# Mutating a minibinder against MraZ

A tryptophan set in a loop marks this site on MraZ, a bacterial transcriptional regulator. Around it lie nonpolar side chains from helices and strands, mixed with charged ones.

Target sequence: MGERARYLPFKKIMLIGEYRYHVGLKNRVALPKKFRDDLGEQVVAMRGYEGSIMVVSRKNWSKLVEEAIGGPLTDPKVRDTARFLMGSAHEVEFDAQGRFVLPPSLVEHAGTAAGKEVVFVGLGRWVELWSSDRWDSRLKKVIS

Starting binder, 63 residues: EDEEELEEMSEEELEALEEALLKEFFVEFFRSEASGENDEEAAAEIEAIYQRMLRVRLALRRR

Computed backbone of the complex, before any changes:
Amino acid sequence: MGERARYLPFKKIMLIGEYRYHVGLKNRVALPKKFRDDLGEQVVAMRGYEGSIMVVSRKNWSKLVEEAIGGPLTDPKVRDTARFLMGSAHEVEFDAQGRFVLPPSLVEHAGTAAGKEVVFVGLGRWVELWSSDRWDSRLKKVIS
Amino acid sequence: EDEEELEEMSEEELEALEEALLKEFFVEFFRSEASGENDEEAAAEIEAIYQRMLRVRLALRRR
Repeated sequence: MGERARYLPFKKIMLIGEYRYHVGLKNRVALPKKFRDDLGEQVVAMRGYEGSIMVVSRKNWSKLVEEAIGGPLTDPKVRDTARFLMGSAHEVEFDAQGRFVLPPSLVEHAGTAAGKEVVFVGLGRWVELWSSDRWDSRLKKVIS
Repeated sequence: EDEEELEEMSEEELEALEEALLKEFFVEFFRSEASGENDEEAAAEIEAIYQRMLRVRLALRRR
């Protein structure tokens, strides 16, 4: 534990926590201000695990892609991984209220249409967006 | 048992473990998705990593 922790919340950089919102009209959803402050203004959304949406800073996305590719571009598997990650990623534009529009492909993937309750879950260096029903079901499995 | 082990770990140890699990998950999950192969053994391994990651995160939340 260092002196630096006193000027920043100890968990600020770790993107930890659960925040529950409802998806608004035209599939707009607010990114929690705490996560937006930590992720910065350049954010990428993409298909996540088990019907979730992954949300990550542009900088961290680039690092994670580099790790996932992990090899020379002459390797077909490396190229396939790069194409998938590039094709599944959406740069997010925020409106004046800090909301972004969920791309239709991500809404279909995650079941997060307008009116649905969703939860943002911090996972250290990125955030997952889940429909609340799916997240609560998975959390019960982990706890039990 | 795993919960008990995680409860005894320091916050710093839990954060390091979470980071390692998140990296392992990201690499394994996205490489699997990119391949398009439906390998049940790989899927089970990815799920196990994800579930342990969530338990570590829950242990951190209680701190």

The structures here are predicted, and every verdict on binding is computed from them, not measured.

The binder meets the target with its second and third helices, and its L22, F25 and F26 rest against that tryptophan, target W126. Each trial mutates the working design, the best binder so far.

## Trial 1

Problem: What does E19L, in the binder's second helix, do to predicted binding?

Solution: It weakens it. Binder E19 only grazes target R125, and with leucine the complex cannot be modelled reliably. An acid may suit this positive neighbourhood better than a hydrocarbon, though so faint a contact explains little.

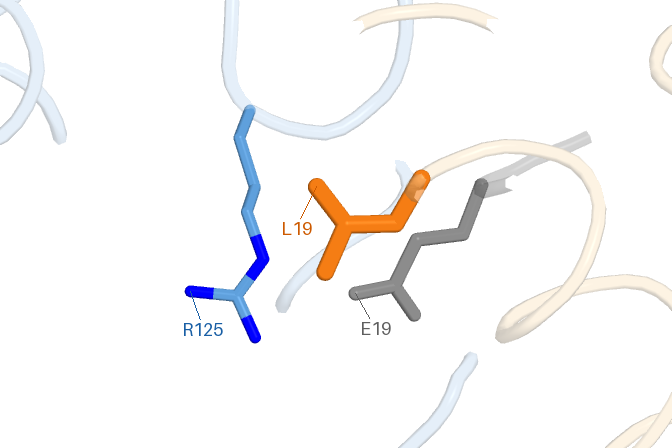
E19L beside target R125, with the old side chain gray, the new one orange and target residues blue. In every panel, a dashed line is a polar contact in that particular model; the discussion ignores those that don't recur across predictions.

## Trial 2

Problem: How does F29Y+A43P+Q51F, spanning both helices, compare?

Solution: The modelled interaction gets weaker. Binder F29 originally lies against target G48 and Y49, while A43 brushes Y49 and Q51 skims target R138, K141 and V142. The variant has no dependable placement. Proline can disrupt a helix, but any of the three mutations could be responsible.

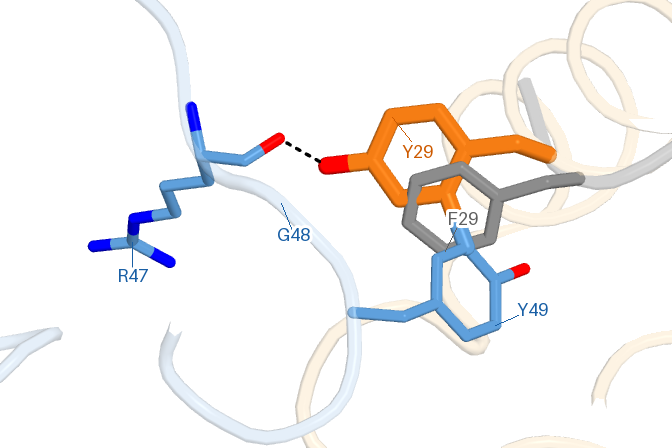
F29Y with target R47, G48 and Y49.

## Trial 3

Problem: What follows when R55Q removes a charge from the third helix?

Solution: Predicted binding is essentially unchanged. The arginine hardly reaches target V142 and the glutamine makes no lasting contact, so this position seems peripheral. The mutation is not kept.

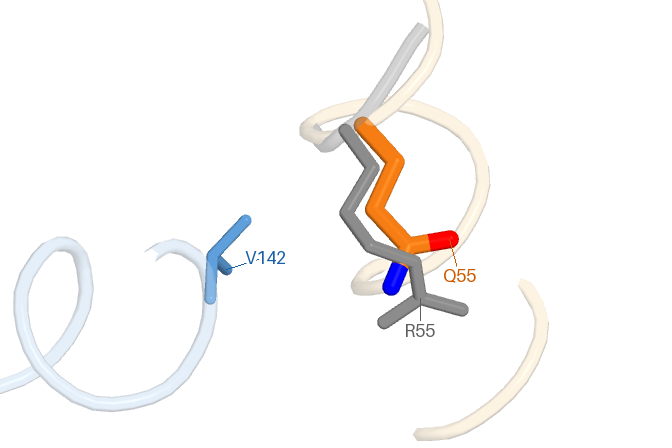
R55Q near target V142.

## Trial 4

Problem: A16D adds an acid to the second helix. What is the effect?

Solution: Predicted binding is much stronger, and A16D enters the working design. Neither alanine nor aspartate touches the target consistently. Elsewhere, binder L22 gains packing on target G124, binder L54 on target R138, and binder L58 on target I16. A shift in seating or longer-range charge attraction might contribute, but the contacts at position 16 do not explain the gain.

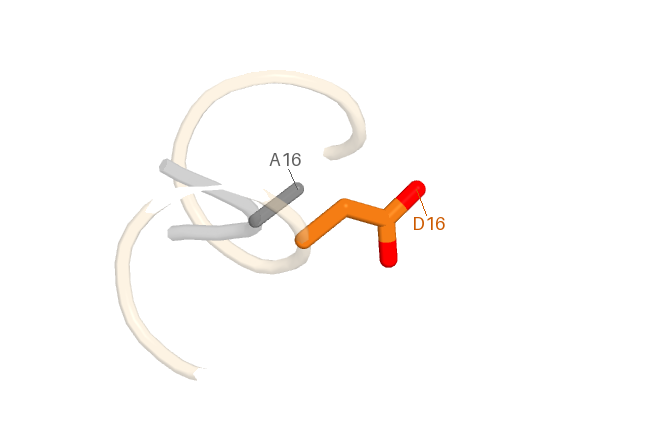
A16D, with no target residue close enough to draw.

## Trial 5

Problem: How does the binder fare with F30R+E33D+R57L?

Solution: The modelled interaction gets far weaker. In the working design, F30 nestles among target M46, M54, F84 and L85, E33 leans on target F84, and R57 on target I16. No trustworthy arrangement emerges for the variant. Placing a charge in F30's oily pocket is a plausible cause, although it is not tested alone.

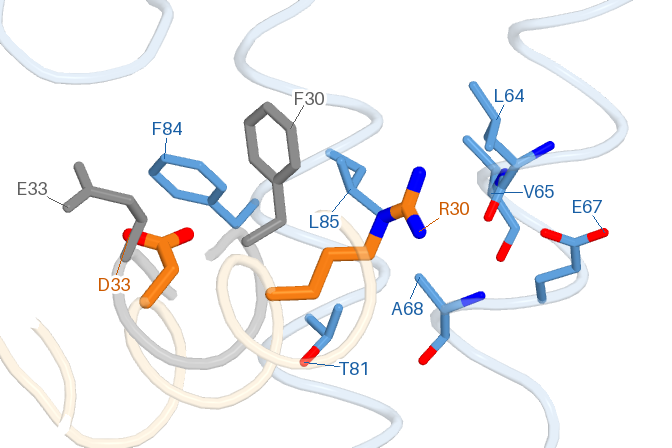
F30R and E33D, laid onto the earlier design's pose, with target residues including A68, T81, F84 and L85.

## Trial 6

Problem: Does shortening a third-helix amide with Q51N change anything?

Solution: Predicted binding stays about level. Where glutamine makes only glancing contacts, asparagine hydrogen-bonds to target R138 and packs against V142. However, binder E47 loses its hydrogen bond to target Y49, so the changes may cancel. The working design retains Q51.

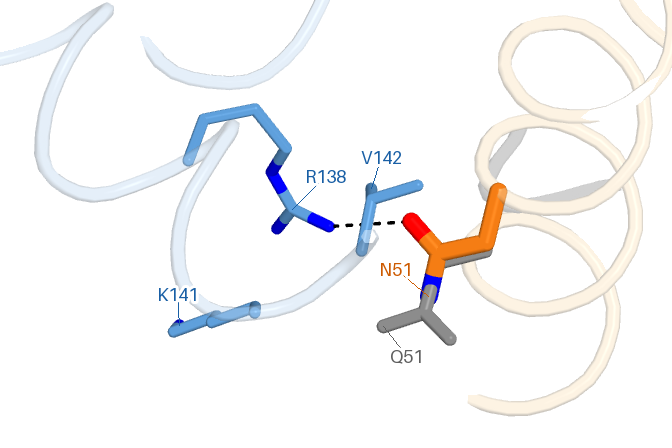
Q51N with target R138, K141 and V142.

## Trial 7

Problem: What comes of K23E+F30L+L54R?

Solution: Predicted binding is much weaker, and the binder's placement becomes uncertain. K23E puts an acid where lysine meets target E67. F30L removes the ring from the nonpolar pocket, and L54R introduces a charge where leucine contacts target W135, R138 and V142. Each could hurt, and this trial cannot separate them.

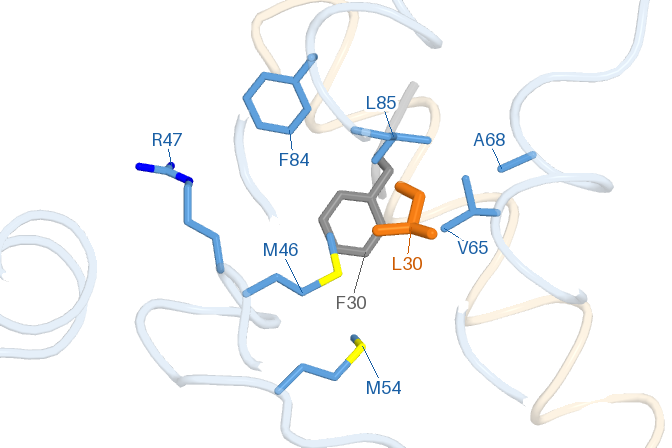
F30L with target residues including M46, M54, F84 and L85.

## Trial 8

Problem: F25H exchanges one ring for another in the second helix. What happens?

Solution: The modelled interaction weakens sharply. Binder F25 packs against target Y49 and W126, whereas the histidine variant yields no reliable complex. Histidine is smaller and more polar, which suggests that these two aromatics favor a broad, nonpolar partner.

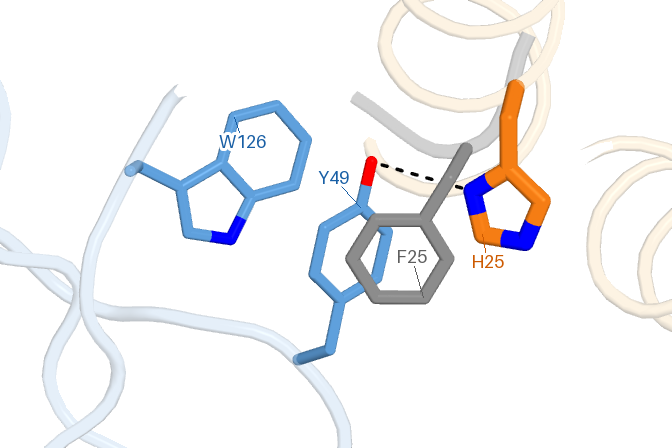
F25H beside target Y49 and W126.

## Trial 9

Problem: What does Y50H do in the third helix?

Solution: It leaves predicted binding far weaker. Binder Y50 contacts target Y49, E128, W130 and R138, and hydrogen-bonds to E128. With histidine, the model cannot place the binder with confidence. The shorter side chain probably fails to supply both the packing and the reach of tyrosine.

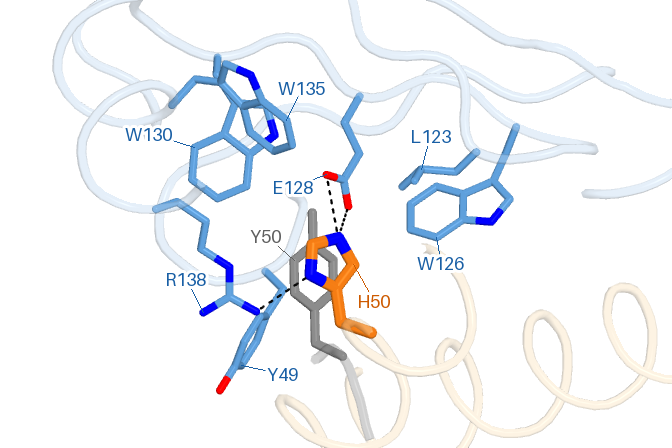
Y50H among target residues including Y49, E128, W130 and R138.

## Trial 10

Problem: How does E18N+F30M+R62L compare with the working design?

Solution: Predicted binding is much weaker. Binder M30 still reaches target M46, M54 and L85, but misses F84. Binder N18 settles on target M14, replacing faint contacts with L123 and G124, while R62L gives up a marginal touch on target K12. Other contacts shuffle, with binder F26 trading target L85 for V65. Losing the ring at position 30 may matter most, but that is not isolated.

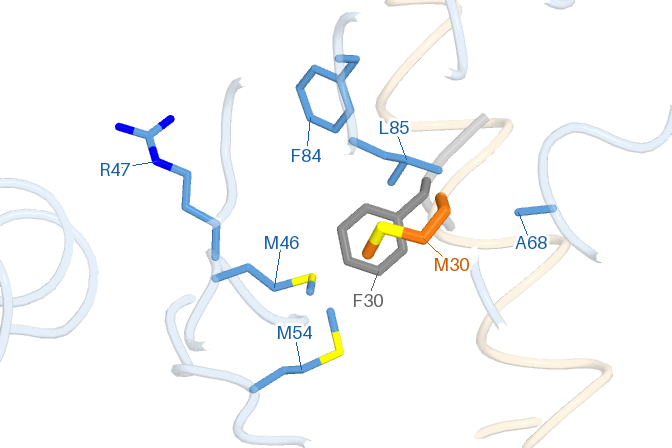
F30M with target residues including M46, M54, F84 and L85.

## Trial 11

Problem: What is the result of E18Q+L58R+R61M?

Solution: The modelled interaction gets stronger, and all three mutations join the working design. Binder Q18 packs on target M14 and hydrogen-bonds to the backbone of L123, which the glutamate scarcely touches. Binder R58 leaves target I16 and only brushes V142. Binder M61 takes up I16, a good nonpolar match, at the cost of R61's salt bridge to target E18.

That acid now pairs with binder R57, and binder D16 forms a salt bridge with target K12. The gain may reflect this whole rearrangement, so no single mutation earns the credit.

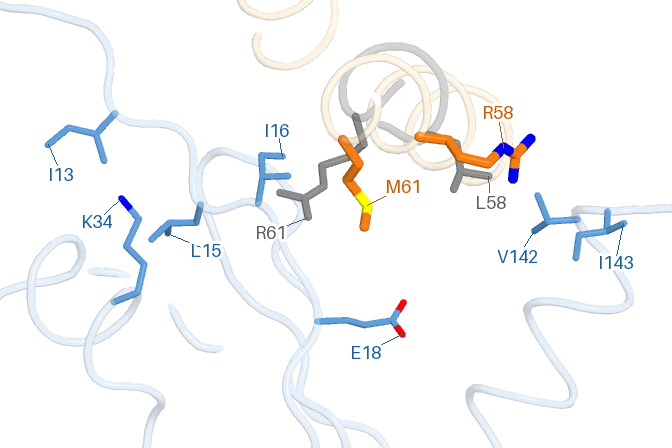
R61M and L58R with target residues including I16, E18 and V142.

## Trial 12

Problem: Where does E11K+F25H+R57F leave the binder?

Solution: Predicted binding is far weaker, with no convincing complex. Binder E11 has no steady target contact to lose, but R57 has both its salt bridge and hydrogen bonds to the backbone of target G17 and G122. F25H alone is damaging in trial 8, so this result says little about the other two mutations.

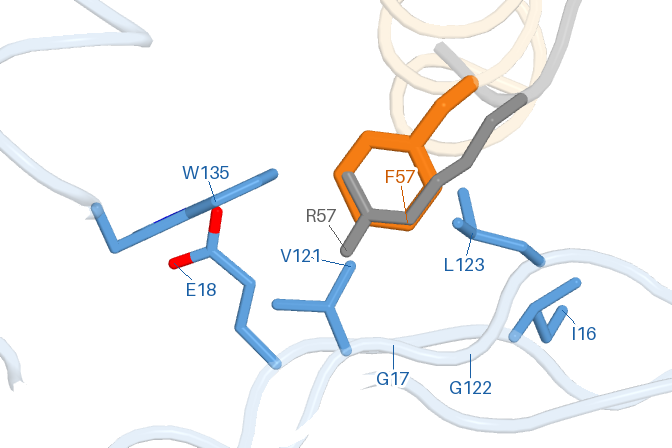
R57F with target residues including G17, E18, G122 and L123.

## Trial 13

Problem: What does R57F do by itself?

Solution: The modelled interaction gets much weaker. The ring packs against target I16, G122, L123 and G124, but cannot reproduce arginine's salt bridge or hydrogen bonds. Binder E15 and Q18 also lose hold of target M14. Nonpolar packing apparently cannot make up for the polar network here.

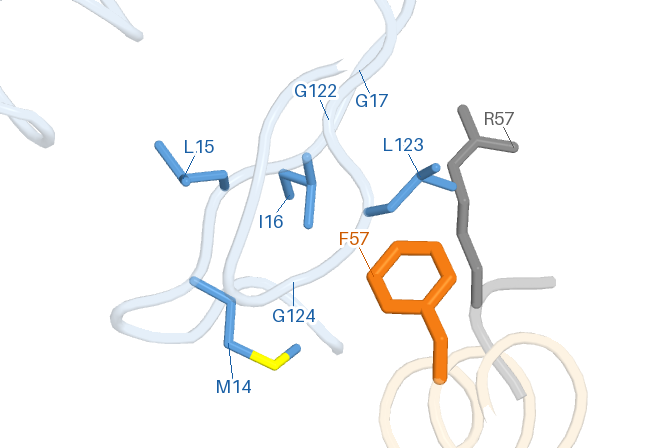
R57F with target residues including I16, G122, L123 and G124.

## Trial 14

Problem: And what does F30L do by itself?

Solution: Predicted binding falls off steeply. Leucine keeps target M46 and L85 and adds A68, but loses M54 and F84. Farther along the helix, binder Q18 loses its hydrogen bond to target L123. Being hydrophobic seems insufficient, as the pocket likely needs the size and flat shape of a ring.

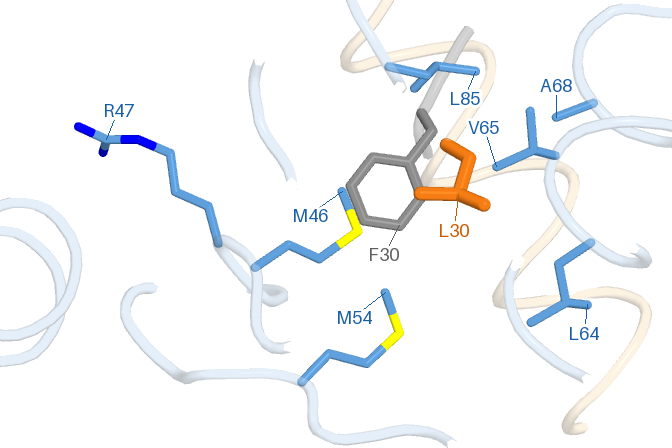
F30L with target residues including M46, M54, A68 and L85.

## Trial 15

Problem: How does E15D+E19M+R57Y fare?

Solution: Predicted binding is weaker. Binder D15 moves from target M14 to K12 and I13, hydrogen-bonding to the I13 backbone. Binder M19 keeps target R125, but the salt bridges from binder positions 16 and 19 to target K12 both vanish. Binder Y57 hydrogen-bonds to target E18 and packs widely, yet lacks arginine's charge and its bonds to the backbone. The lost charge pairs may outweigh the new contacts, though the blame cannot be apportioned.

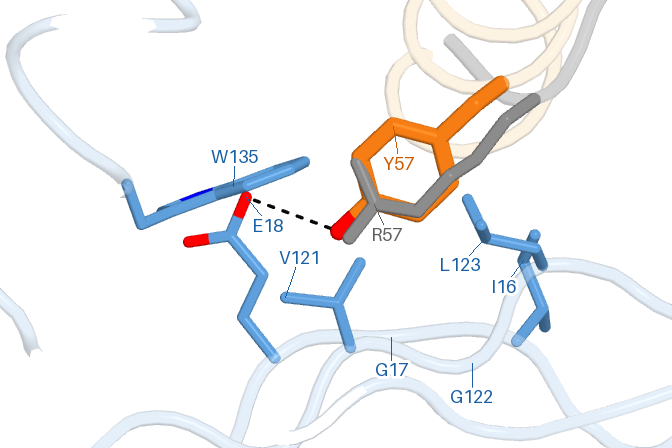
R57Y with target residues including I16, E18, V121, L123 and W135.

## Trial 16

Problem: F30Y adds a hydroxyl to the ring. What changes?

Solution: The modelled interaction holds roughly steady. Tyrosine preserves the packing on target M46, M54, F84 and L85 and adds a hydrogen bond to the backbone of R47, while binder K23 loses its salt bridge to target E67. This fits a pocket that prefers an aromatic ring. The working design keeps F30.

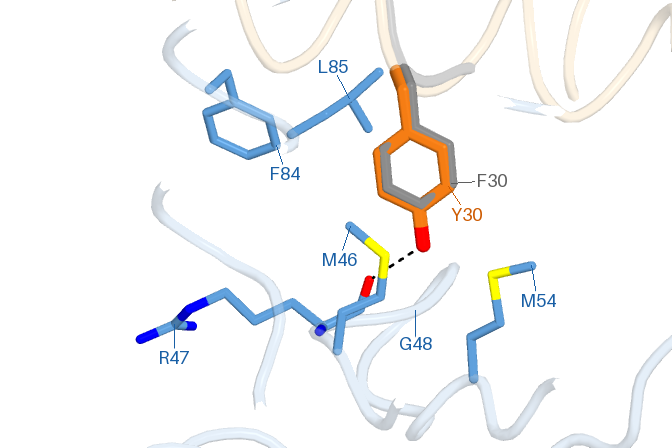
F30Y with target M46, R47, G48, M54, F84 and L85.

## Trial 17

Problem: What follows from E19Q+F26Y+E33Q, all in the second helix?

Solution: Predicted binding is much weaker. Binder F26 touches target M54, L64, V65, A68, L85 and W126. Of these, tyrosine keeps only M54 and L64, while hydrogen-bonding to target E128. Binder Q19 loses the salt bridge to target K12, and binder Q33 still rests on target F84. The hydroxyl may draw the ring out of its nonpolar seat, but the lost charges could also contribute.

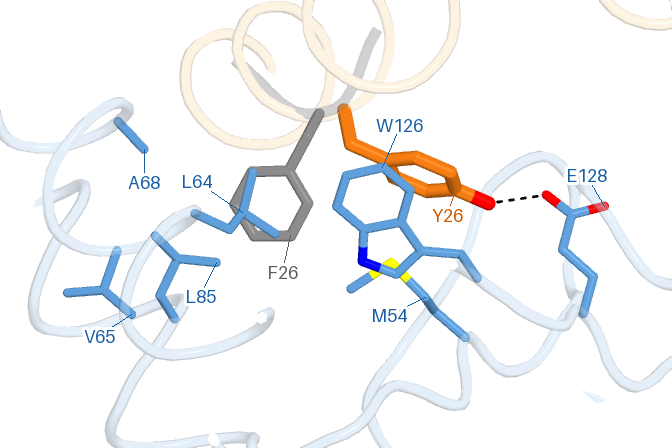
F26Y with target M54, L64, V65, A68, L85, W126 and E128.

## Trial 18

Problem: What is the effect of E11K+E19L+F25H?

Solution: The modelled interaction gets far weaker, and the binder has no reliable position. E19L removes the acid paired with target K12, and F25H alters the ring against target Y49 and W126. Each is unfavorable alone in an earlier trial, so the part played by E11K, at a position without steady contacts, remains unknown.

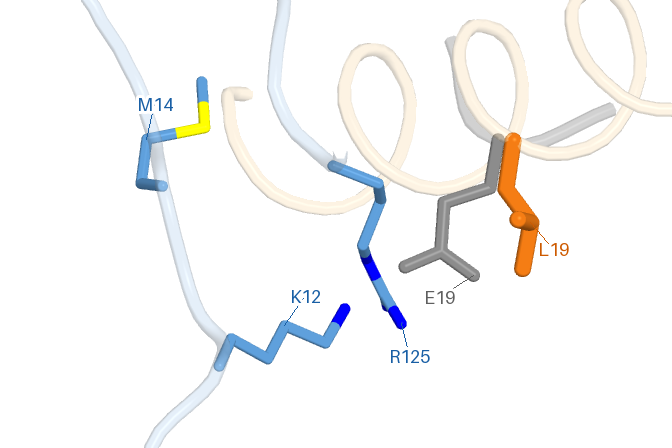
E19L with target K12, M14 and R125.

## The final design

The best design is that of trial 11, carrying A16D+E18Q+L58R+R61M. Its interface is modelled with confidence, and its predicted binding is much stronger than at the start.

Final sequence: EDEEELEEMSEEELEDLQEALLKEFFVEFFRSEASGENDEEAAAEIEAIYQRMLRVRRALMRR

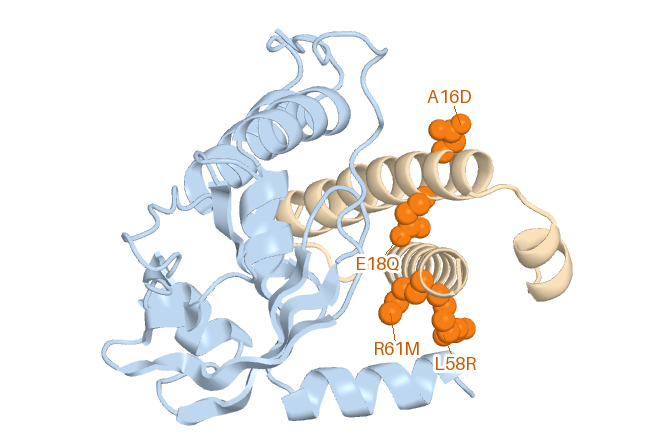
The final complex, with the target pale blue, the binder pale orange and side chains that differ from the start as orange spheres.

## What this target wants

The predictions favor an aromatic core on the binder: F25 against target Y49 and W126, phenylalanine or tyrosine at 30 in the pocket lined by target M46, M54, F84 and L85, and Y50 reaching target E128. Binder F26, F29 and L54 add nonpolar packing, though they are mutated only in combinations.

Around that core, the models favor binder R57 for target E18 and the nearby backbone, and acids at binder positions 16 and 19 near target K12. Binder Q18, R58 and M61 are supported as a set, while positions 51 and 55 tolerate the amides tried.

The changes to avoid, by these predictions, are histidine at binder position 25 or 50, a non-aromatic side chain at 30, and a hydrophobic replacement for E19 or R57.